# Editing a minibinder against a Nectriaceae 14-3-3 protein

The target was tyrosine 3-monooxygenase/tryptophan 5-monooxygenase activation protein from Nectriaceae.

Target sequence: MQGKKFVSPLDRSLQAHNTDVYGCSQVFLARLCGQAQRYDDMVPLLKQVVKRGGELSVDERNLLTTAFNNVFNTRRASWRTIFSIEKNEYKGSEKHLATIRGYRIKIENEIEEICRDVLDLLDQSLIPNASTGE

Starting minibinder: MLELLLILMLFYPAVIRGDDKRLKEYDKIVKKYKGNKEINKIYKEIKKEYKKDPKSARKVVEKYLDKL

Predicted structure:
Amino acid sequence: MQGKKFVSPLDRSLQAHNTDVYGCSQVFLARLCGQAQRYDDMVPLLKQVVKRGGELSVDERNLLTTAFNNVFNTRRASWRTIFSIEKNEYKGSEKHLATIRGYRIKIENEIEEICRDVLDLLDQSLIPNASTGE
Amino acid sequence: MLELLLILMLFYPAVIRGDDKRLKEYDKIVKKYKGNKEINKIYKEIKKEYKKDPKSARKVVEKYLDKL
């Protein structure tokens, strides 16, 4: 019972600082995730950065592009592969075909989850520049 | 580029499953980007092809995704 120490206001502040303060730690960690090719870890961090609100920096927009492009393209490539296998196996074993279809649907569900994140980001107003000056 | 990528990704479930119900929901979101000529041009192209069939629209979505 006495092993539990008081939690000072400073300790609570430090804990909040480690988690969300300024968003700098989340952006830095997201960059590390990208360098390590850990894009599934990268996405949740960047969603939190967007949730803070405010205009996204160029670096933050580039990190978002990298993260979502990679998580999506992995699933897109997988989907195309399994779809092609399904078409070529259509007249094969019913058990194999059922297995292939189940896996395609699993991948489709992963794509749907990623796209729900996309919908939320677009709806939260990634603040489109009405005149993209490219 | 981020917004175009995200909008292309949003279409992907619809073009692989052929679900028309989502296209009206996407109209509302794309209206937020009506000042972006590239997004609107591509959005119109995808919708036009989708009316032919979802496979035609998928080819267009894949083409643009491959460029990004």

All structures and outcomes here were predicted by a model, not measured.

## Step 1: Met1Leu and Ile16Phe

The binder's Met1 grazed target Thr65, and Ile16, in its first helix, lay against target Trp79 and Glu108. Adding Met1Leu and Ile16Phe was predicted to weaken binding, so the starting design remained the baseline. Leu1 settled onto Thr65, while Phe16 kept Trp79 but lost Glu108. The ring may have fitted poorly, though neither edit was isolated.

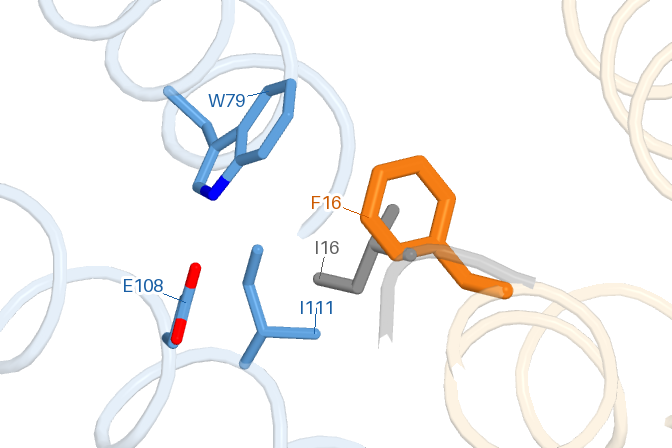
Ile16Phe near target Trp79, Glu108 and Ile111, with the old side chain gray, the new one orange and target residues blue. Here and below, any dashes link polar atoms that lie close in one sampled model; the text counts only contacts that most of the models share.

## Step 2: Pro13Lys and Lys32Asn

Binder Pro13 touched target Ile111, Glu112 and Cys115, and the loop residue Lys32 paired with target Asp123. Together, Pro13Lys and Lys32Asn seemed inconsequential for predicted binding and were not kept. Lys13 retained proline's contacts and added a salt bridge to Glu112, while Asn32 lost Asp123. Gain and loss may have cancelled.

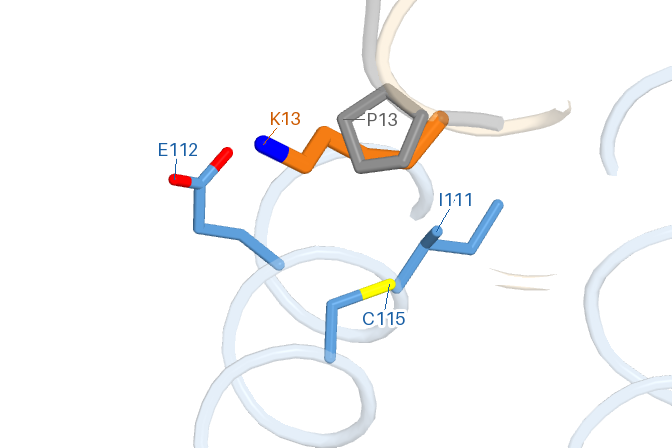
Pro13Lys near target Ile111, Glu112 and Cys115.

## Step 3: Leu10Gln and Arg58Asp

Binder Leu10 rested on target Val118 and Leu119, and Arg58, in the fourth helix, on target Trp79. The call for Leu10Gln with Arg58Asp was a large drop in predicted binding. Gln10 hydrogen-bonded to the target's Cys115 backbone but left Val118, and Asp58 lost Trp79. Both edits reduced nonpolar contact, a plausible shared cost.

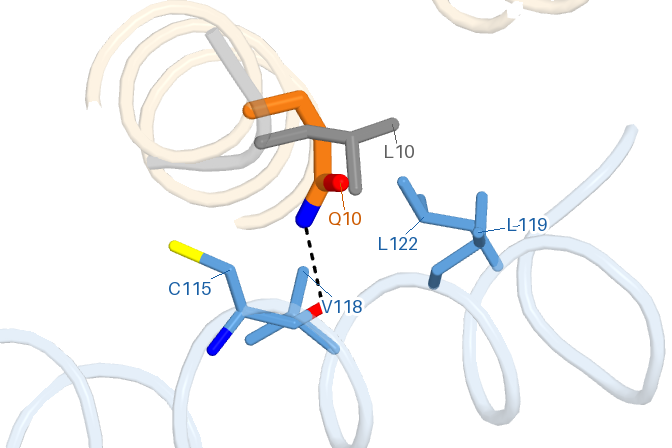
Leu10Gln near target Cys115, Val118, Leu119 and Leu122.

## Step 4: Glu62Asn

Glu62, in the binder's fourth helix, formed salt bridges with target Arg76 and Arg80. Given Glu62Asn, the binder was expected to bind about as well, and the baseline stood. Asn62 kept only a hydrogen bond to Arg76, suggesting that the charge was dispensable in this background.

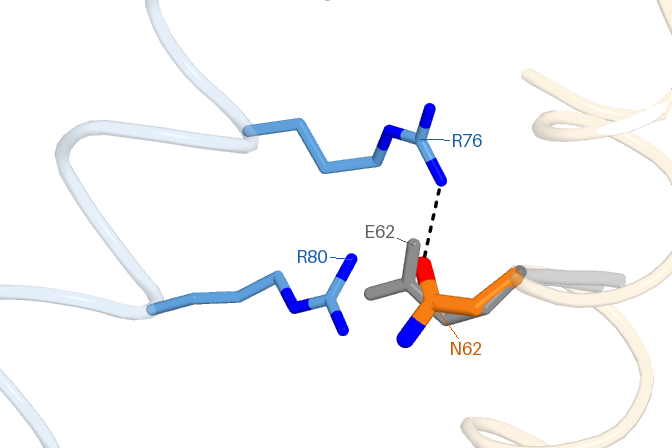
Glu62Asn near target Arg76 and Arg80.

## Step 5: Leu6Gly

Binder Leu6 nestled against target Phe68, Val118 and Leu122. Introducing Leu6Gly made modelled binding weaker. Gly6 only brushed Val118, and the pose shifted. Glycine probably left this hydrophobic patch unfilled, and may also have loosened the helix.

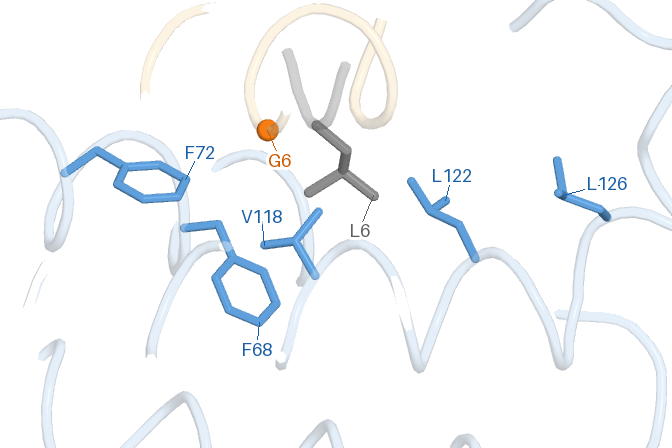
Leu6Gly near target Phe68, Val118 and Leu122.

## Step 6: Tyr12Gln

The binder's Tyr12 contacted target Phe72, Arg76 and Ile111. In the baseline, Tyr12Gln appeared unfavorable to predicted binding. Gln12 held only Phe72, and nearby binder residues lost contacts too. A broad ring presumably covered this mixed aromatic, charged and aliphatic surface better than a slender amide.

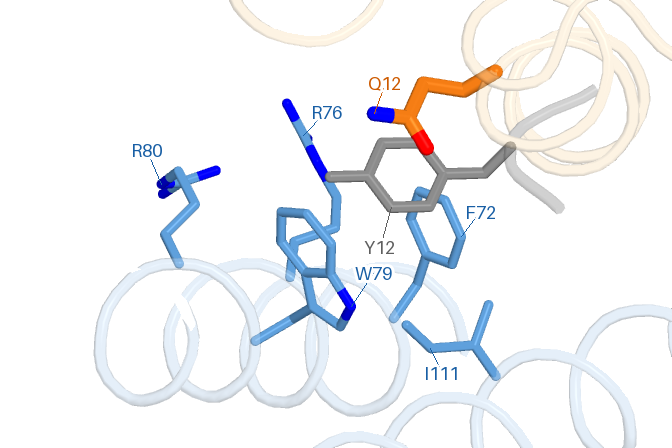
Tyr12Gln near target Phe72, Arg76 and Ile111.

## Step 7: Leu65Lys

Leu65, in the binder's fourth helix, leaned on target Phe72 and Arg76. For Leu65Lys, computed binding was down. Lys65 kept Phe72 and hydrogen-bonded to target Asn69 and Asn73, but binder Asp66 lost its salt bridge to Arg76. The new bonds apparently did not repay the disturbance around that arginine.

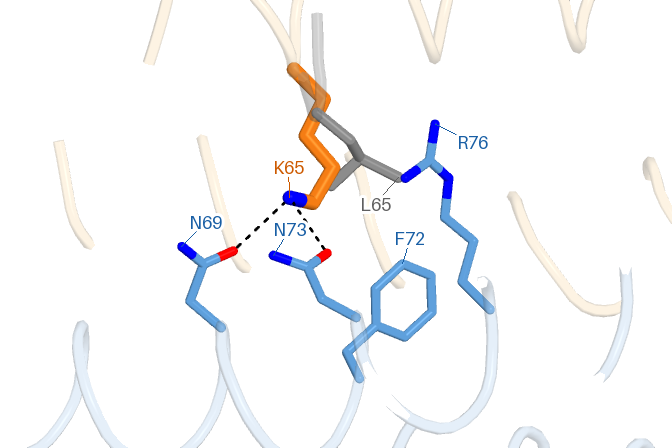
Leu65Lys near target Asn69, Phe72, Asn73 and Arg76.

## Step 8: Pro13Leu

Pro13 sat within the binder's first helix, facing target Ile111, Glu112 and Cys115. With Pro13Leu, the design was predicted to bind better and became the baseline. Leu13 kept Ile111 and Glu112, and the pose shifted, bringing binder Leu2 onto target Val118 and Leu122. Removing proline may have relaxed the helix, but Lys13, alongside Lys32Asn, had brought no gain, so leucine's hydrophobicity may also have mattered.

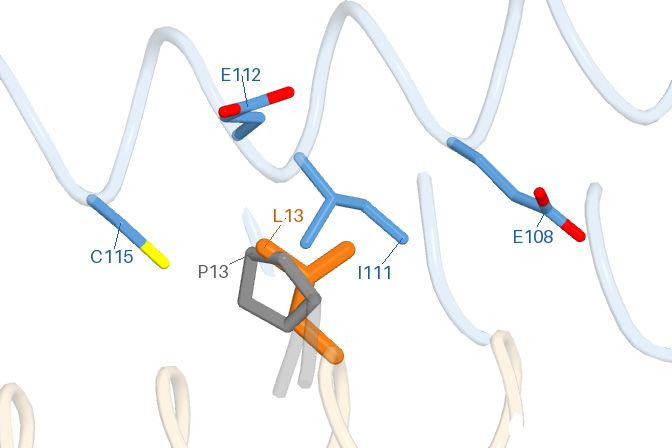
Pro13Leu near target Ile111, Glu112 and Cys115.

## Step 9: Leu5Pro

Binder Leu5 now lay against target Phe68 and Asn69. Adding Leu5Pro was predicted to make binding far weaker. The pose moved, Pro5 met target Phe72, and binder Leu2 lost its hold on target Leu64 and Leu122. Proline lacks a backbone amide hydrogen and probably distorted the start of the helix.

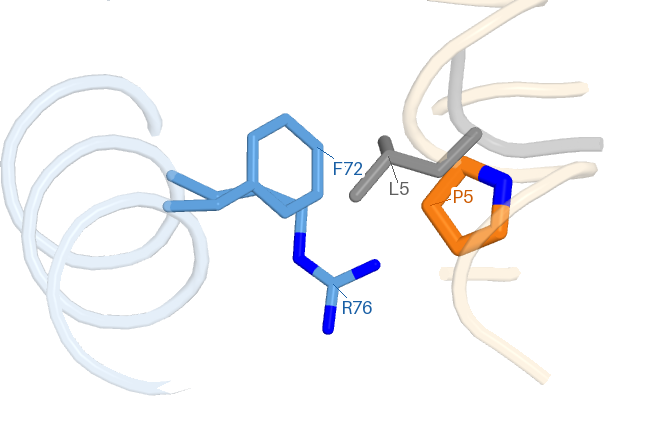
Leu5Pro near target Phe72 and Arg76, with the old binder laid onto the new pose.

## Step 10: Asp66Glu

Asp66, near the binder's C-terminus, formed a salt bridge with target Arg76. Asp66Glu looked strongly unfavorable to modelled binding. Glu66 found no stable partner, and the pose shifted, displacing binder Leu2. The longer side chain may have spoiled the bridge's geometry, but the contacts did not explain so large a loss.

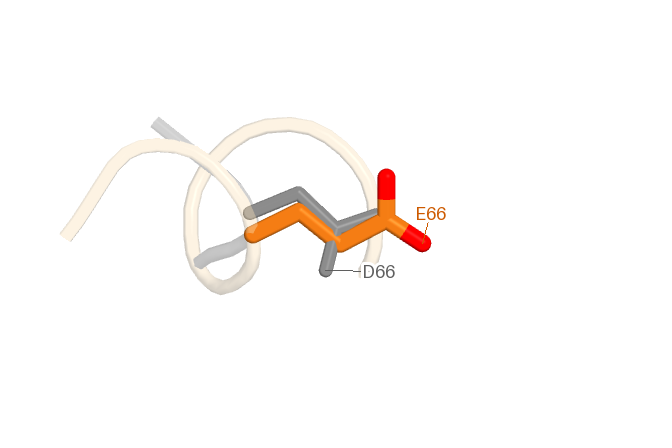
Asp66Glu, with the old binder laid onto the new pose and no target residue close enough to draw.

## Step 11: Ile16Met

Binder Ile16 still touched target Trp79 and Glu108. The prediction for Ile16Met was essentially flat, and isoleucine stayed. Met16 kept Trp79 and exchanged Glu108 for target Ile111, apparently an even trade for a flexible nonpolar side chain.

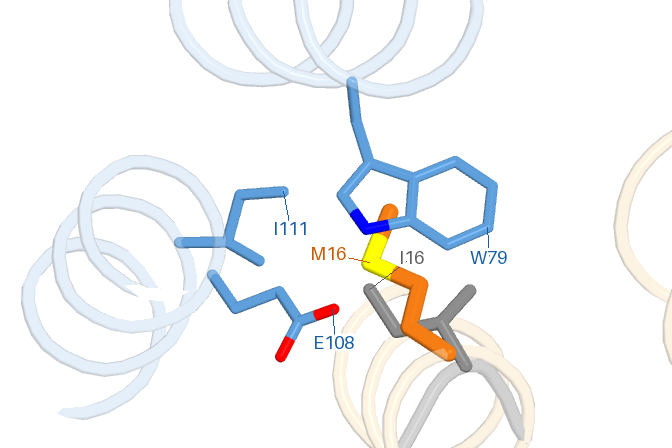
Ile16Met near target Trp79, Glu108 and Ile111.

## Step 12: Leu2Lys and Ile16Leu

Binder Leu2 sat among target Leu64, Val118 and Leu122, while Ile16 met Trp79 and Glu108. Given Leu2Lys and Ile16Leu, the binder was expected to bind much worse. The pose shifted, Lys2 made no lasting contact, and Leu16 lost Trp79. A charge facing that hydrophobic cluster was the likelier culprit, though the pair could not be separated.

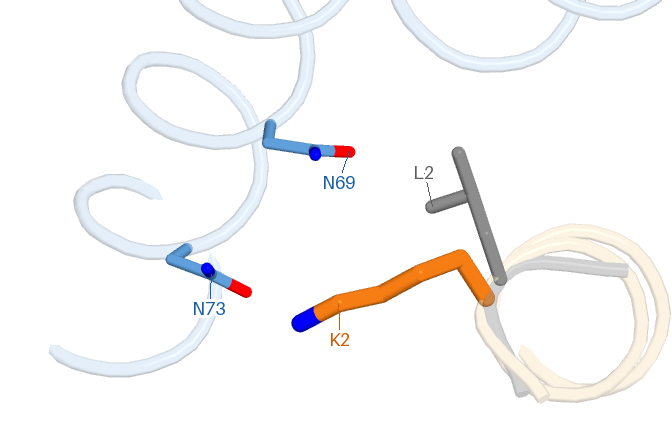
Leu2Lys near target Asn69 and Asn73, with the old binder laid onto the new pose.

## Step 13: Leu6Asp

Binder Leu6 was by now surrounded by target Cys115, Val118, Leu119 and Leu122. Introducing Leu6Asp weakened predicted binding greatly. The binder took a different pose, with Asp6 against target Phe72 and paired with Arg76. Burying a carboxylate in the original patch was presumably too costly.

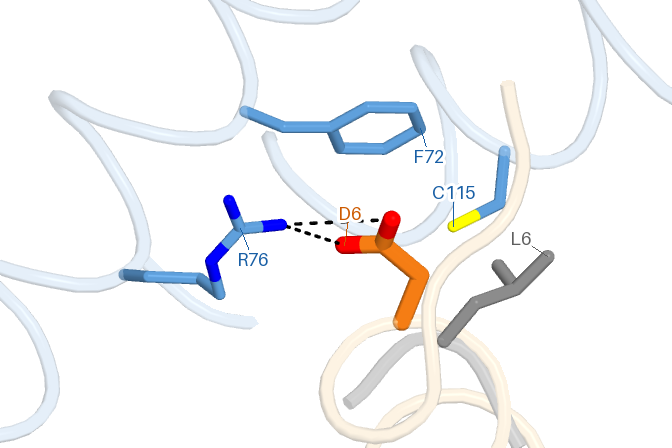
Leu6Asp near target Phe72, Arg76 and Cys115, with the old binder laid onto the new pose.

## Step 14: Leu10Phe and Arg17Lys

Binder Leu10 touched only target Cys115, while Arg17 bridged to target Glu108 and Glu112 and hydrogen-bonded to Asn109. Leu10Phe with Arg17Lys appeared favorable to predicted binding, and both entered the baseline. Phe10 spread over target Cys115, Arg116 and Leu119, while Lys17 kept just the Glu108 bridge. Binder Glu25 gained a salt bridge to Arg116, and Tyr33 engaged target Leu122 and Asp123. The ring's wider coverage was a plausible cause, but neither edit was tested alone.

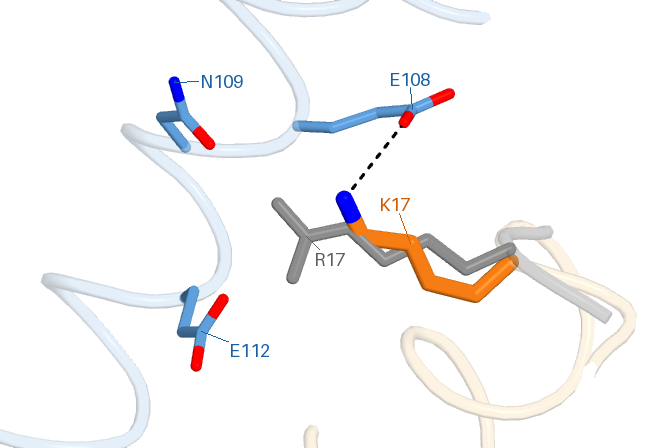
Arg17Lys near target Glu108, Asn109 and Glu112.

## Step 15: Lys17Leu

The binder's Lys17 paired with target Glu108. The call for Lys17Leu was that modelled binding went down. Leu17 still touched Glu108 but could not form a salt bridge, suggesting that this acidic patch preferred a positive partner.

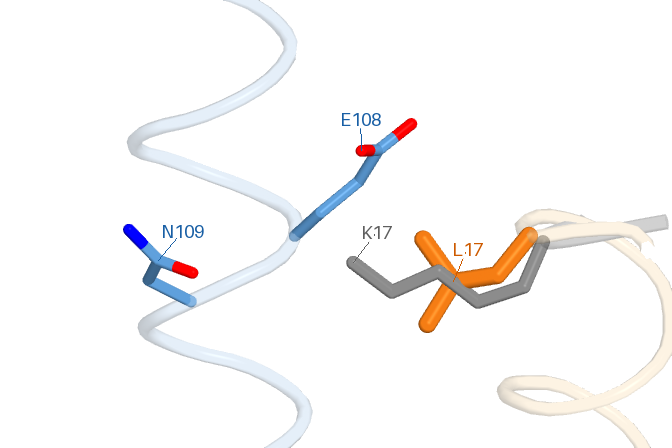
Lys17Leu near target Glu108 and Asn109.

## Step 16: Leu6Gly and Lys32Arg

Binder Leu6 contacted target Val118, Leu119 and Leu122, and Lys32 bridged to target Asp123. With Leu6Gly and Lys32Arg, the design was predicted to bind worse. Arg32 preserved the bridge, but Gly6 merely grazed Val118, and binder Tyr33 lost Leu122 and Asp123. Glycine's earlier result made it the main suspect.

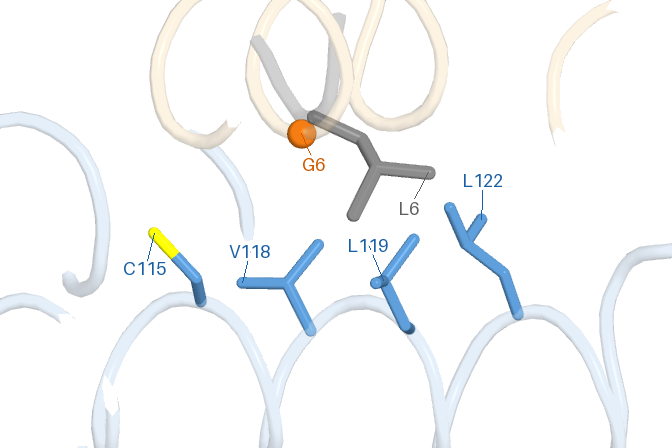
Leu6Gly near target Cys115, Val118, Leu119 and Leu122.

## Step 17: Leu6Val and Tyr33Glu

Binder Leu6 and the loop residue Tyr33 both touched target Leu119 and Leu122; Tyr33 also reached Leu126 and hydrogen-bonded to Asp123. Adding Leu6Val and Tyr33Glu made computed binding far weaker. Val6 lost Leu119, and Glu33 made no steady contact. Both reduced cover of the target's leucines, and Asp123 may have repelled the glutamate.

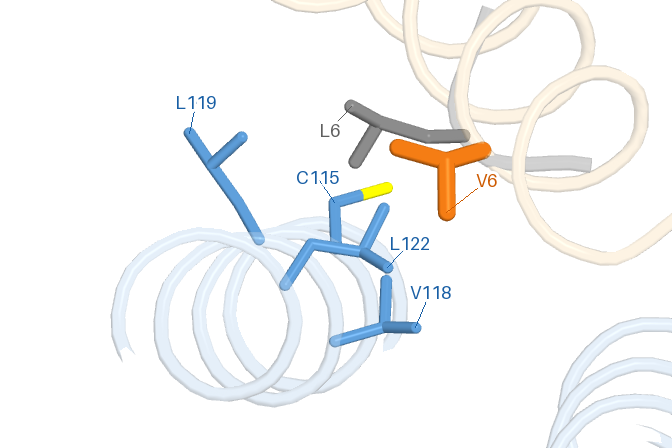
Leu6Val near target Cys115, Val118, Leu119 and Leu122.

## Step 18: Lys28Arg and Glu62Asn

Lys28, in the binder's second helix, had no stable target contact, while Glu62 paired with target Arg76 and Arg80. Lys28Arg with Glu62Asn seemed strongly unfavorable to predicted binding. Arg28 also found no partner, and Asn62 again hydrogen-bonded to Arg76. Since Glu62Asn alone had been neutral in the starting design, the contacts gave no clear explanation.

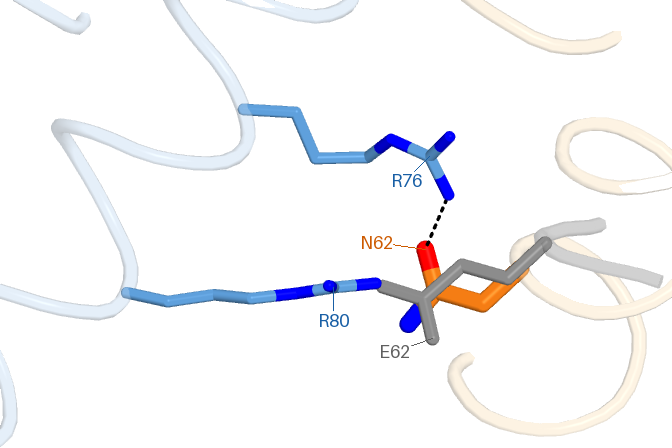
Glu62Asn near target Arg76 and Arg80.

## The final design

The best design came from step 14 and carried Leu10Phe, Pro13Leu and Arg17Lys. It was predicted to bind better than the start, with a confidently modelled interface.

Final sequence: MLELLLILMFFYLAVIKGDDKRLKEYDKIVKKYKGNKEINKIYKEIKKEYKKDPKSARKVVEKYLDKL

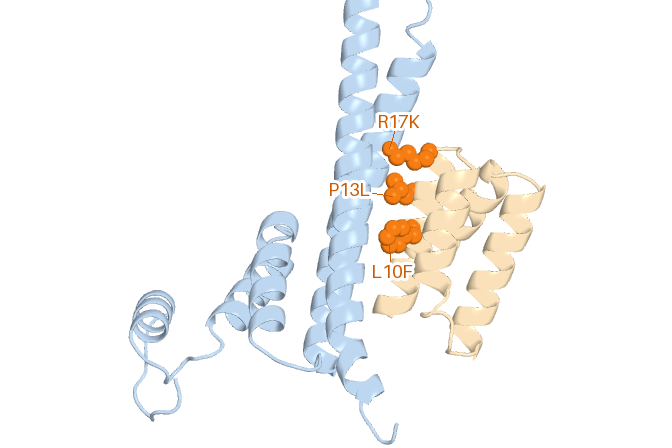
The final complex, with the target pale blue, the binder pale orange and side chains that differ from the start as orange spheres.

## What the target wanted

The predictions favored an unbroken first helix with a large hydrophobic face. Binder leucines 2, 5 and 6 covered the target surface around Leu64, Phe68, Val118 and Leu122, with Leu6 the best-supported anchor. Phe10 lay over target Leu119, Tyr12 over Phe72 and Arg76, and Leu13 over Ile111, while isoleucine or methionine at binder position 16 suited Trp79. Outside that helix, the favored design kept Tyr33 against the target's leucines and Leu65 against its Phe72.

Around this core, the models favored a positive side chain at binder position 17 for target Glu108, and aspartate specifically at 66 for Arg76. Glu62 was safer retained, although the evidence was mixed. They disfavored proline at binder positions 5 and 13, glycine or charge on the hydrophobic face near the N-terminus, and trading broad nonpolar contact for a new hydrogen bond.